The target is a carrier domain-containing protein from Anaerobiospirillum thomasii.

Target sequence: MEIKNFISFLEDFLRSFCDDESIKLDENTTLSELPEWSSMALVSSLTTIQSNFNVVADLDKVYSAITVGDLYKAFQ

Starting antibody Fv, with VH and VL each numbered sequentially: VH: EVQLVESGGGLVQPGGSLRLSCAASGFTSSDYFMHWVRQAPGKGLEWVASILVVLGITSYADSVKGRFTISADTSKNTAYLQMNSLRAEDTAVYYCARDLLGSHPVPGFYYWGQGTLVTVSS VL: DIQMTQSPSSLSASVGDRVTITCRASQSISKKLAWYQQKPGKAPKLLIYSATKLESGVPSRFSGSRSGTDFTLTISSLQPEDFATYYCQQLYDFPLTFGQGTKVEIK

This is the structural model for those sequences.
Amino acid sequence: MEIKNFISFLEDFLRSFCDDESIKLDENTTLSELPEWSSMALVSSLTTIQSNFNVVADLDKVYSAITVGDLYKAFQ
Amino acid sequence: EVQLVESGGGLVQPGGSLRLSCAASGFTSSDYFMHWVRQAPGKGLEWVASILVVLGITSYADSVKGRFTISADTSKNTAYLQMNSLRAEDTAVYYCARDLLGSHPVPGFYYWGQGTLVTVSS
Amino acid sequence: DIQMTQSPSSLSASVGDRVTITCRASQSISKKLAWYQQKPGKAPKLLIYSATKLESGVPSRFSGSRSGTDFTLTISSLQPEDFATYYCQQLYDFPLTFGQGTKVEIK
């Protein structure tokens, strides 16, 4: 899974989740500063990411992630 | 045909236990939340618990944490609510519900069962 | 926890009236709000999702709108079958809280 494809996918997920096409992400974006990154967004994104990229989430890394780049590293 | 059917309600004494089941049919994917929502007689809707079935991630209302456990058996397309240490205020109709089909945002509880009554009385 | 404050708690209206029900979130929930209709003895029915989107099979007299944390369900011309209780729910953050409901009575 390439990071650019991960970021694009997560961006599209959040745009759909919030019905807001203006949402932009990069690897340095801080998750806690995104009003769109609610507990529902977090939990809903995990299965969608795993299915789309055929990867498995490390839940400890997911819950400790600070940035989008950190979240990317939770899927291997 | 998509269907959710609850079972397991009944009369129980305070401090007792019940296990509710929600059998799902007509669905082609397990990549959804299953939810329990209750409604006390003459009262509004109260969200109780959710499970993201494929990952087993759960969340609970504060009023039931430590007493209720939501679970799922994907081989049977069934979700469960184990209710322990029941109290009079747990008396309600319990609905299971499922989000709208699709891989993008959970927009609301589209599928509902008929409800099962739980009465907690001495 | 996000509180959903729904108003009014009940209202009476005549067939043909425009009815407005409001729901206020205690914090931003984006557009993650649903409206439900519940008739006596029945399970709730989803009317509107994502604050403004009408669910398939729901009559076009129902509409939803959002202004910040204030959400509105409107029935443009009330019909006899619209006698029911209406609930909002936020789906932004756990716990997935409901408003307390609005009972709509036909005069």

All structures and effects on binding described here are computational predictions, not measurements.

The first variant carries VL Y92R in CDR-L3, where the tyrosine rests against target S38 and hydrogen-bonds with P35, S38 and M40. Against the target, it is predicted to perform worse than the starting design, which remains the current lead. The arginine cannot be placed reliably, but a flexible, charged side chain may support this largely backbone-mediated network less well than a ring.

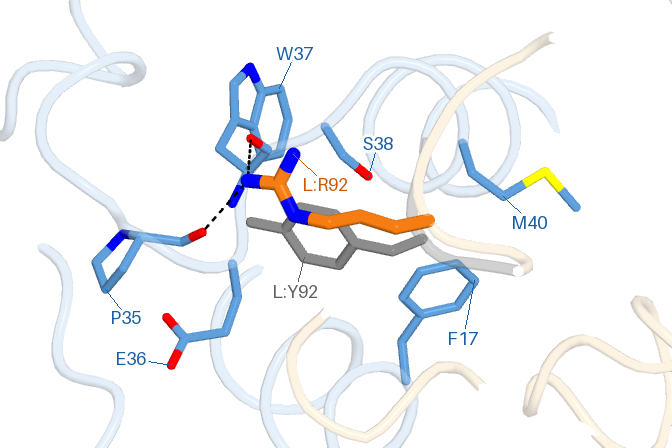
VL Y92R near target P35, S38 and M40, with the old side chain gray, the new one orange and the target blue. Here and below, any dashes link polar atoms that lie close in one sampled model; some don't hold up in repeat predictions, and the text doesn't count them.

VL D93W replaces the neighbouring aspartate, which hydrogen-bonds to target S39, including its backbone. Predicted affinity falls sharply, and the binding arrangement becomes uncertain. Tryptophan probably cannot stand in for a small hydrogen-bond acceptor here.

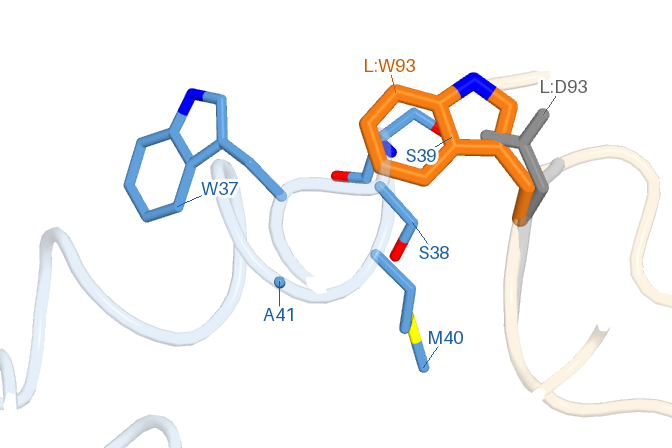
VL D93W superimposed on the earlier pose, beside target S38, S39 and M40.

VH I57V shortens a CDR-H2 residue touching target V43, while VL L96F enlarges a CDR-L3 residue touching M40. With both in place, the binder is predicted to underperform the current lead by a wide margin. No dependable complex emerges, so lost packing at V43 cannot be distinguished from crowding at M40.

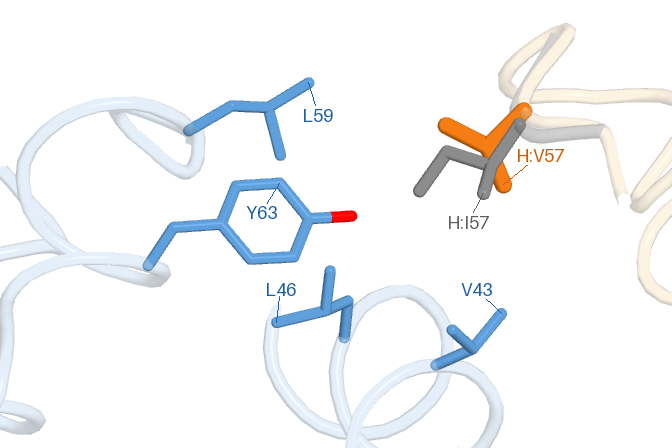
VH I57V superimposed on the earlier pose, near target V43, L46 and L59.

The next variant combines VH L55H, at a leucine lying against target L46 and T47, with VH V106W, at a CDR-H3 valine against M40. It performs far worse than the current lead in the prediction. Its geometry is unresolved, although either ring might fit poorly where an aliphatic side chain sat.

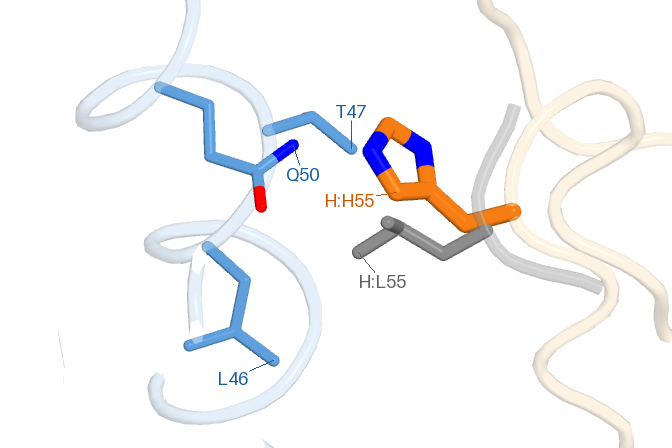
VH L55H superimposed on the earlier pose, near target L46, T47 and Q50.

VH S103Y alters a CDR-H3 serine that only grazes target T48. Predicted affinity rises, and this variant becomes the current lead. The tyrosine makes no persistent contact with the target, so the contacts do not explain the gain.

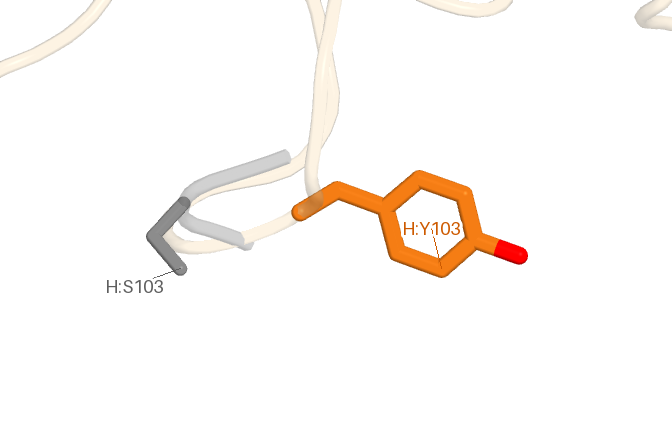
VH S103Y, with the earlier binder superimposed on the new pose and no target residue close enough to draw.

In CDR-H1, VH F33L replaces a phenylalanine that meets target M40 and V43. With leucine in place, the binder is predicted to outperform the current lead, and the mutation is retained. Leucine keeps both partners, but the pose shifts. VH D31 gains a hydrogen bond to target Q50, and VH V54 and VH L55 reach V56 and A57, respectively, while some packing at V43, T47 and F17 is lost. The smaller side chain may let the binder settle differently along the target helix.

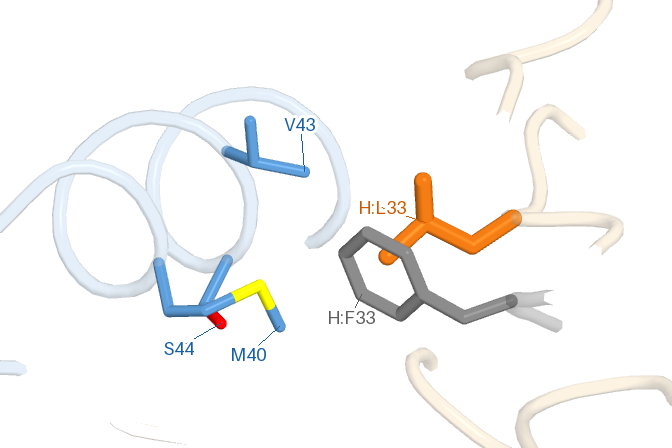
VH F33L beside target M40, V43 and S44.

VH L52H changes a CDR-H2 leucine that now just brushes target V43, L46 and T47, and VL D93Y replaces the aspartate bonded to S39. This variant is predicted to perform far worse than the current lead. The histidine hydrogen-bonds to target T47, but the tyrosine only leans on S38, and the newly acquired contacts with Q50, V56 and A57 disappear. As with VL D93W, losing the S39 bonds is a plausible cause, though the histidine may contribute.

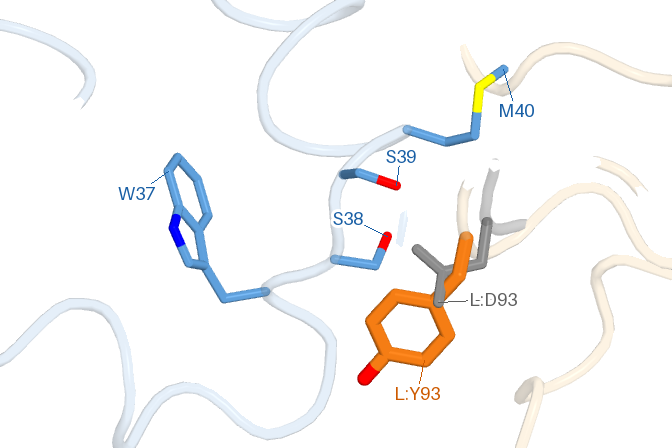
VL D93Y near target S38, S39 and M40.

VH G102P replaces a CDR-H3 glycine with no lasting target contact, and VL K32Q a CDR-L1 lysine that lies against target F17 and bonds to its backbone. Predicted affinity rises, and both mutations are carried forward. The proline meets target S51, the glutamine keeps the F17 packing without the hydrogen bond, and VH D31 forms bonds to T47, although a few contacts lapse elsewhere. Proline may stiffen the loop favourably, but neither mutation is tested alone.

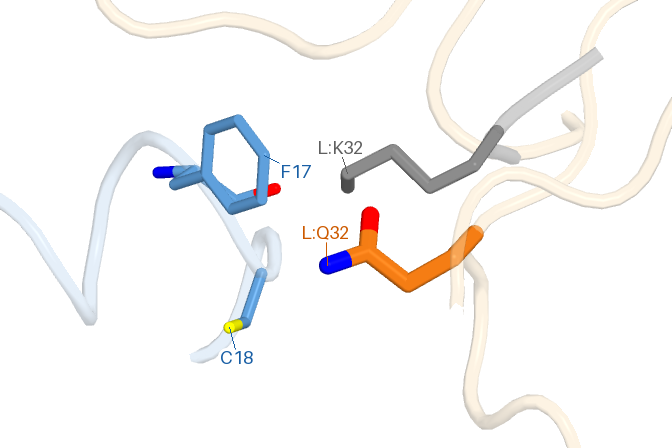
VL K32Q beside target F17 and C18.

VH I57M lengthens a residue that now touches target V43 and L59. With methionine in place, the binder is expected to match the current lead, which is kept. The side chain also reaches target L46 and Y63, suggesting that more hydrophobic contact here is not in itself an advantage.

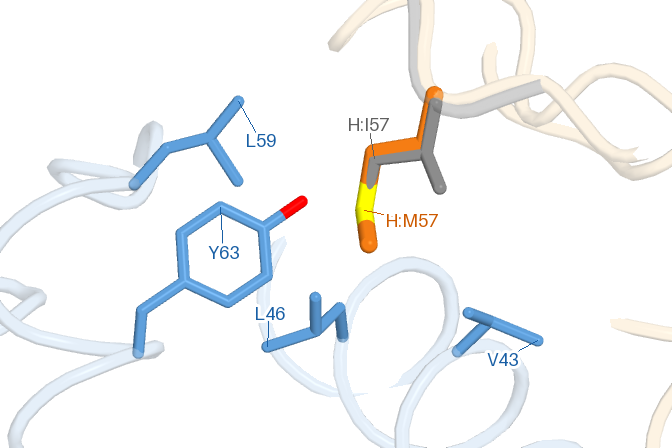
VH I57M among target V43, L46, L59 and Y63.

VL F94L affects a CDR-L3 phenylalanine that covers target S39, M40 and V43 and makes a backbone hydrogen bond to S39. The variant is predicted to perform on par with the current lead and is not adopted. Leucine preserves that bond and the M40 contact, which may be the parts that matter.

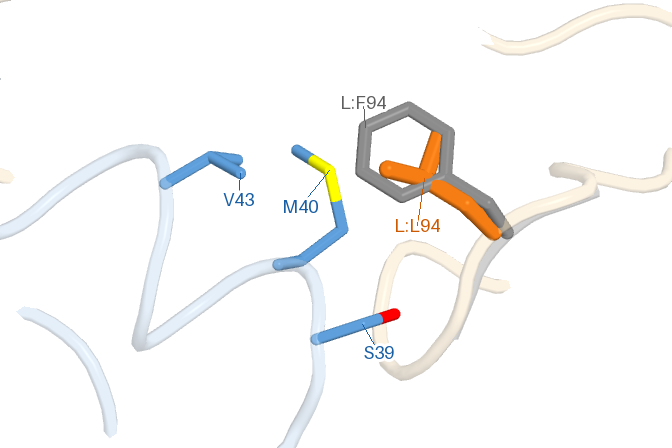
VL F94L beside target S39, M40 and V43.

VH P107I replaces a CDR-H3 proline resting on target F17, while VL S50R replaces a CDR-L2 serine at the fringe of F17 and D19. Predicted affinity falls. The arginine bonds to the backbone of target F17, but the isoleucine has no stable partner, and VH D31 loses its bonds to T47. New packing by VH P102 and VH V106 hints at a rearranged CDR-H3, although either mutation could cause the decline.

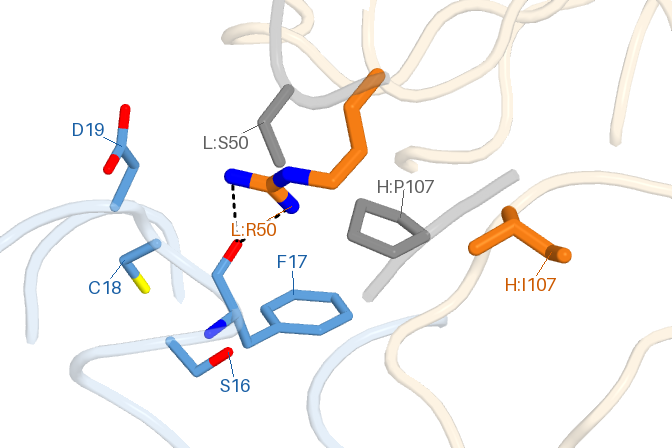
VL S50R and VH P107I near target S16, F17 and D19.

VH L33F restores phenylalanine at the position touching target M40 and V43, and VH P107G removes the proline against F17. With both in place, the binder falls far below the current lead in the prediction. Phenylalanine retains its partners, glycine makes no consistent contact, and VH D31 loses hydrogen bonds to target T47 and Q50. The earlier preference for VH L33 and a loosened CDR-H3 could both be involved.

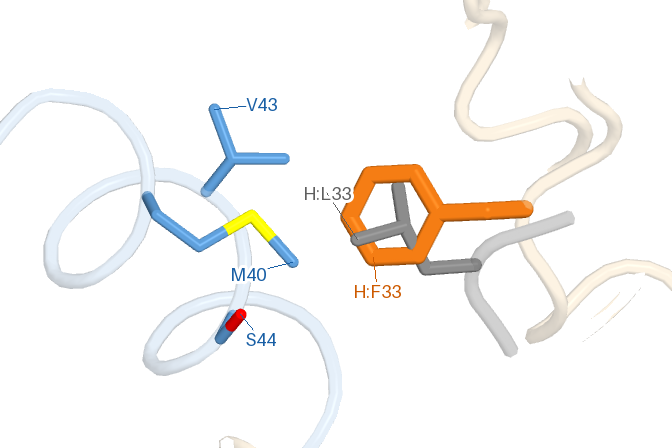
VH L33F beside target M40, V43 and S44.

VH L101A trims a CDR-H3 leucine lying across target S44 and T47. The variant is predicted to perform worse than the current lead. Alanine reaches only T47, and bonds from VH D31 to target T47 and from VH P105 to S16 are lost despite small gains elsewhere. The leucine's bulk appears to brace the surrounding interface.

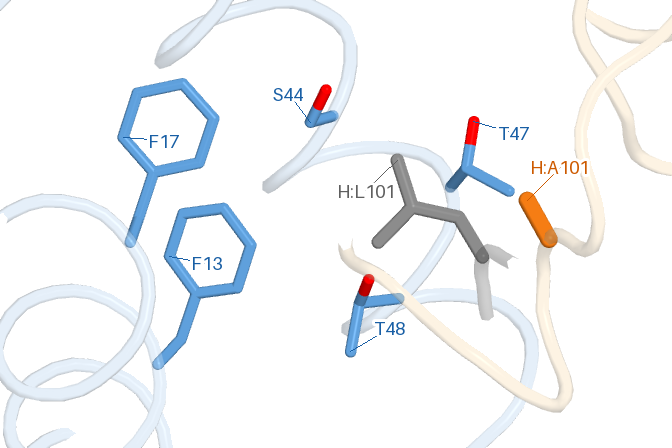
VH L101A near target F17, S44 and T47.

VH P105G removes a CDR-H3 proline that touches target F13 and S16 and bonds through its backbone to S16 and F17. Predicted affinity holds steady, and the current lead is unchanged. Glycine merely skims target F13 and T48, and VH D31 loses some hold on T47. However, VL S30 gains bonds to the backbone of target F17 and C18, and VH P107 reaches M40, which may compensate.

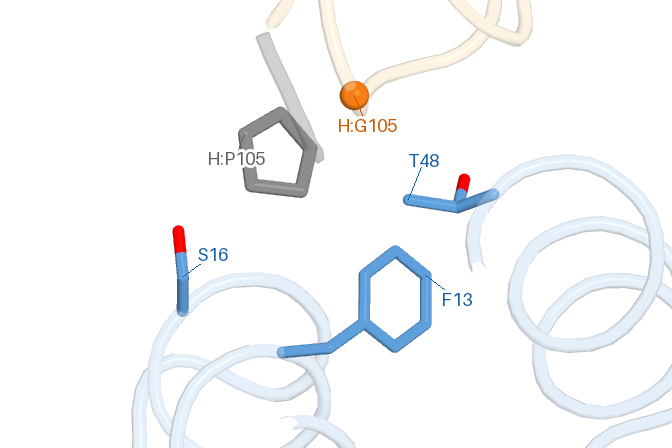
VH P105G near target F13, S16 and T48.

VH L101S places a small polar residue where leucine spans target S44 and T47. With serine in place, the binder is predicted to underperform the current lead severely. Serine scarcely reaches T47, and the same bonds are lost as with alanine. Together, these variants suggest that the position needs both size and hydrophobicity.

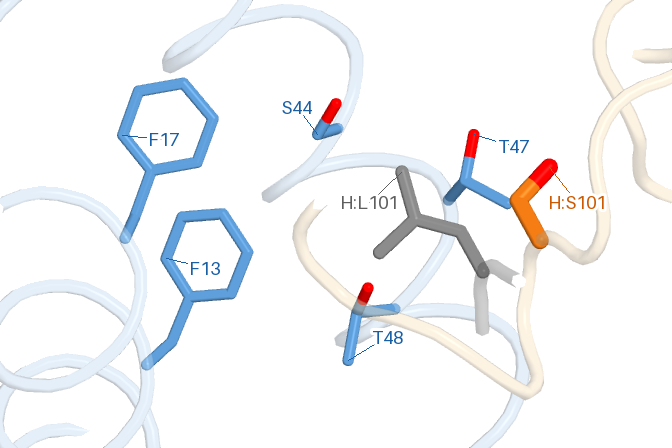
VH L101S near target F17, S44 and T47.

In CDR-H2, VH L55V shortens a leucine touching target L46, Q50 and L59, and VH I57D introduces a charge at the isoleucine touching V43 and L59. The variant is predicted to perform better and becomes the current lead. Valine keeps only the L59 contact, while aspartate lies against target L59 and Y63 and hydrogen-bonds to Y63. That bond may offer what methionine's packing did not, though the two mutations' contributions cannot be separated.

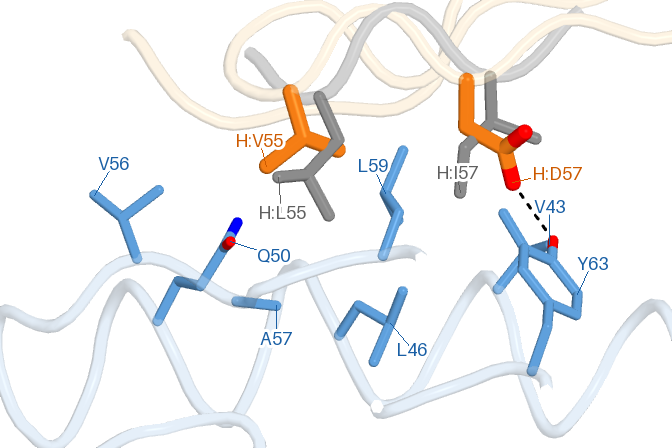
VH L55V and VH I57D near target L46, Q50, L59 and Y63.

VH L33I moves the branch point of the side chain that meets target M40 and V43. Predicted affinity holds steady, so leucine stays. Isoleucine exchanges M40 for T47, while VH D31 loses its bonds to T47 and VH L101 its packing there. Either aliphatic residue seems to be accommodated.

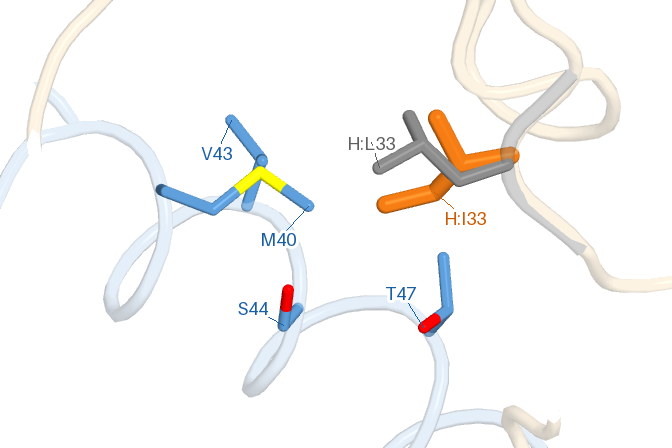
VH L33I among target M40, V43 and T47.

The best design carries VH F33L, L55V, I57D, G102P and S103Y together with VL K32Q. It is predicted to bind far better than the starting design, with a confidently modelled interface.

Final sequence: VH: EVQLVESGGGLVQPGGSLRLSCAASGFTSSDYLMHWVRQAPGKGLEWVASILVVVGDTSYADSVKGRFTISADTSKNTAYLQMNSLRAEDTAVYYCARDLLPYHPVPGFYYWGQGTLVTVSS VL: DIQMTQSPSSLSASVGDRVTITCRASQSISKQLAWYQQKPGKAPKLLIYSATKLESGVPSRFSGSRSGTDFTLTISSLQPEDFATYYCQQLYDFPLTFGQGTKVEIK

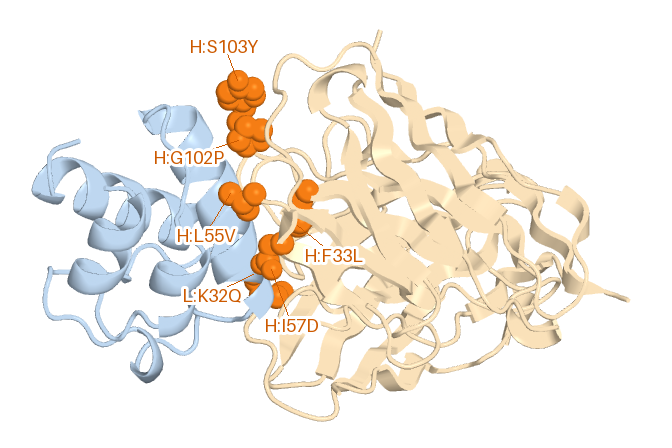
The final complex, with the target pale blue, the binder pale orange and side chains that differ from the start as orange spheres.

Overall, the predictions favour a binder that follows the target helix from S39 to S51 with moderately sized hydrophobic side chains and anchors its ends with hydrogen bonds. At the S39 end, they favour tyrosine at VL 92 and aspartate at VL 93, with phenylalanine or leucine at VL 94 and the original VL L96 against M40. Along the helix, they favour leucine or isoleucine at VH 33 and leucine at VH 101. VH D31 bonds to target T47 and Q50, and several weaker variants disturb these bonds, although their loss is not always costly.

Beside the helix, the favoured pairs are VH V55 with VH D57, facing target L59 and Y63, and VH P102 with VL Q32, facing S51 and F17. VH Y103 helps without a clear contact. VL K31 and VL K53 form salt bridges with target D19, but their importance is untested.

The predictions argue against arginine at VL 92, large aromatics at VL 93 and small residues at VH 101. Replacing VH P107, or placing rings at VH 52, VH 55, VH 106 or VL 96, also warrants caution, although these changes appear only in paired mutations.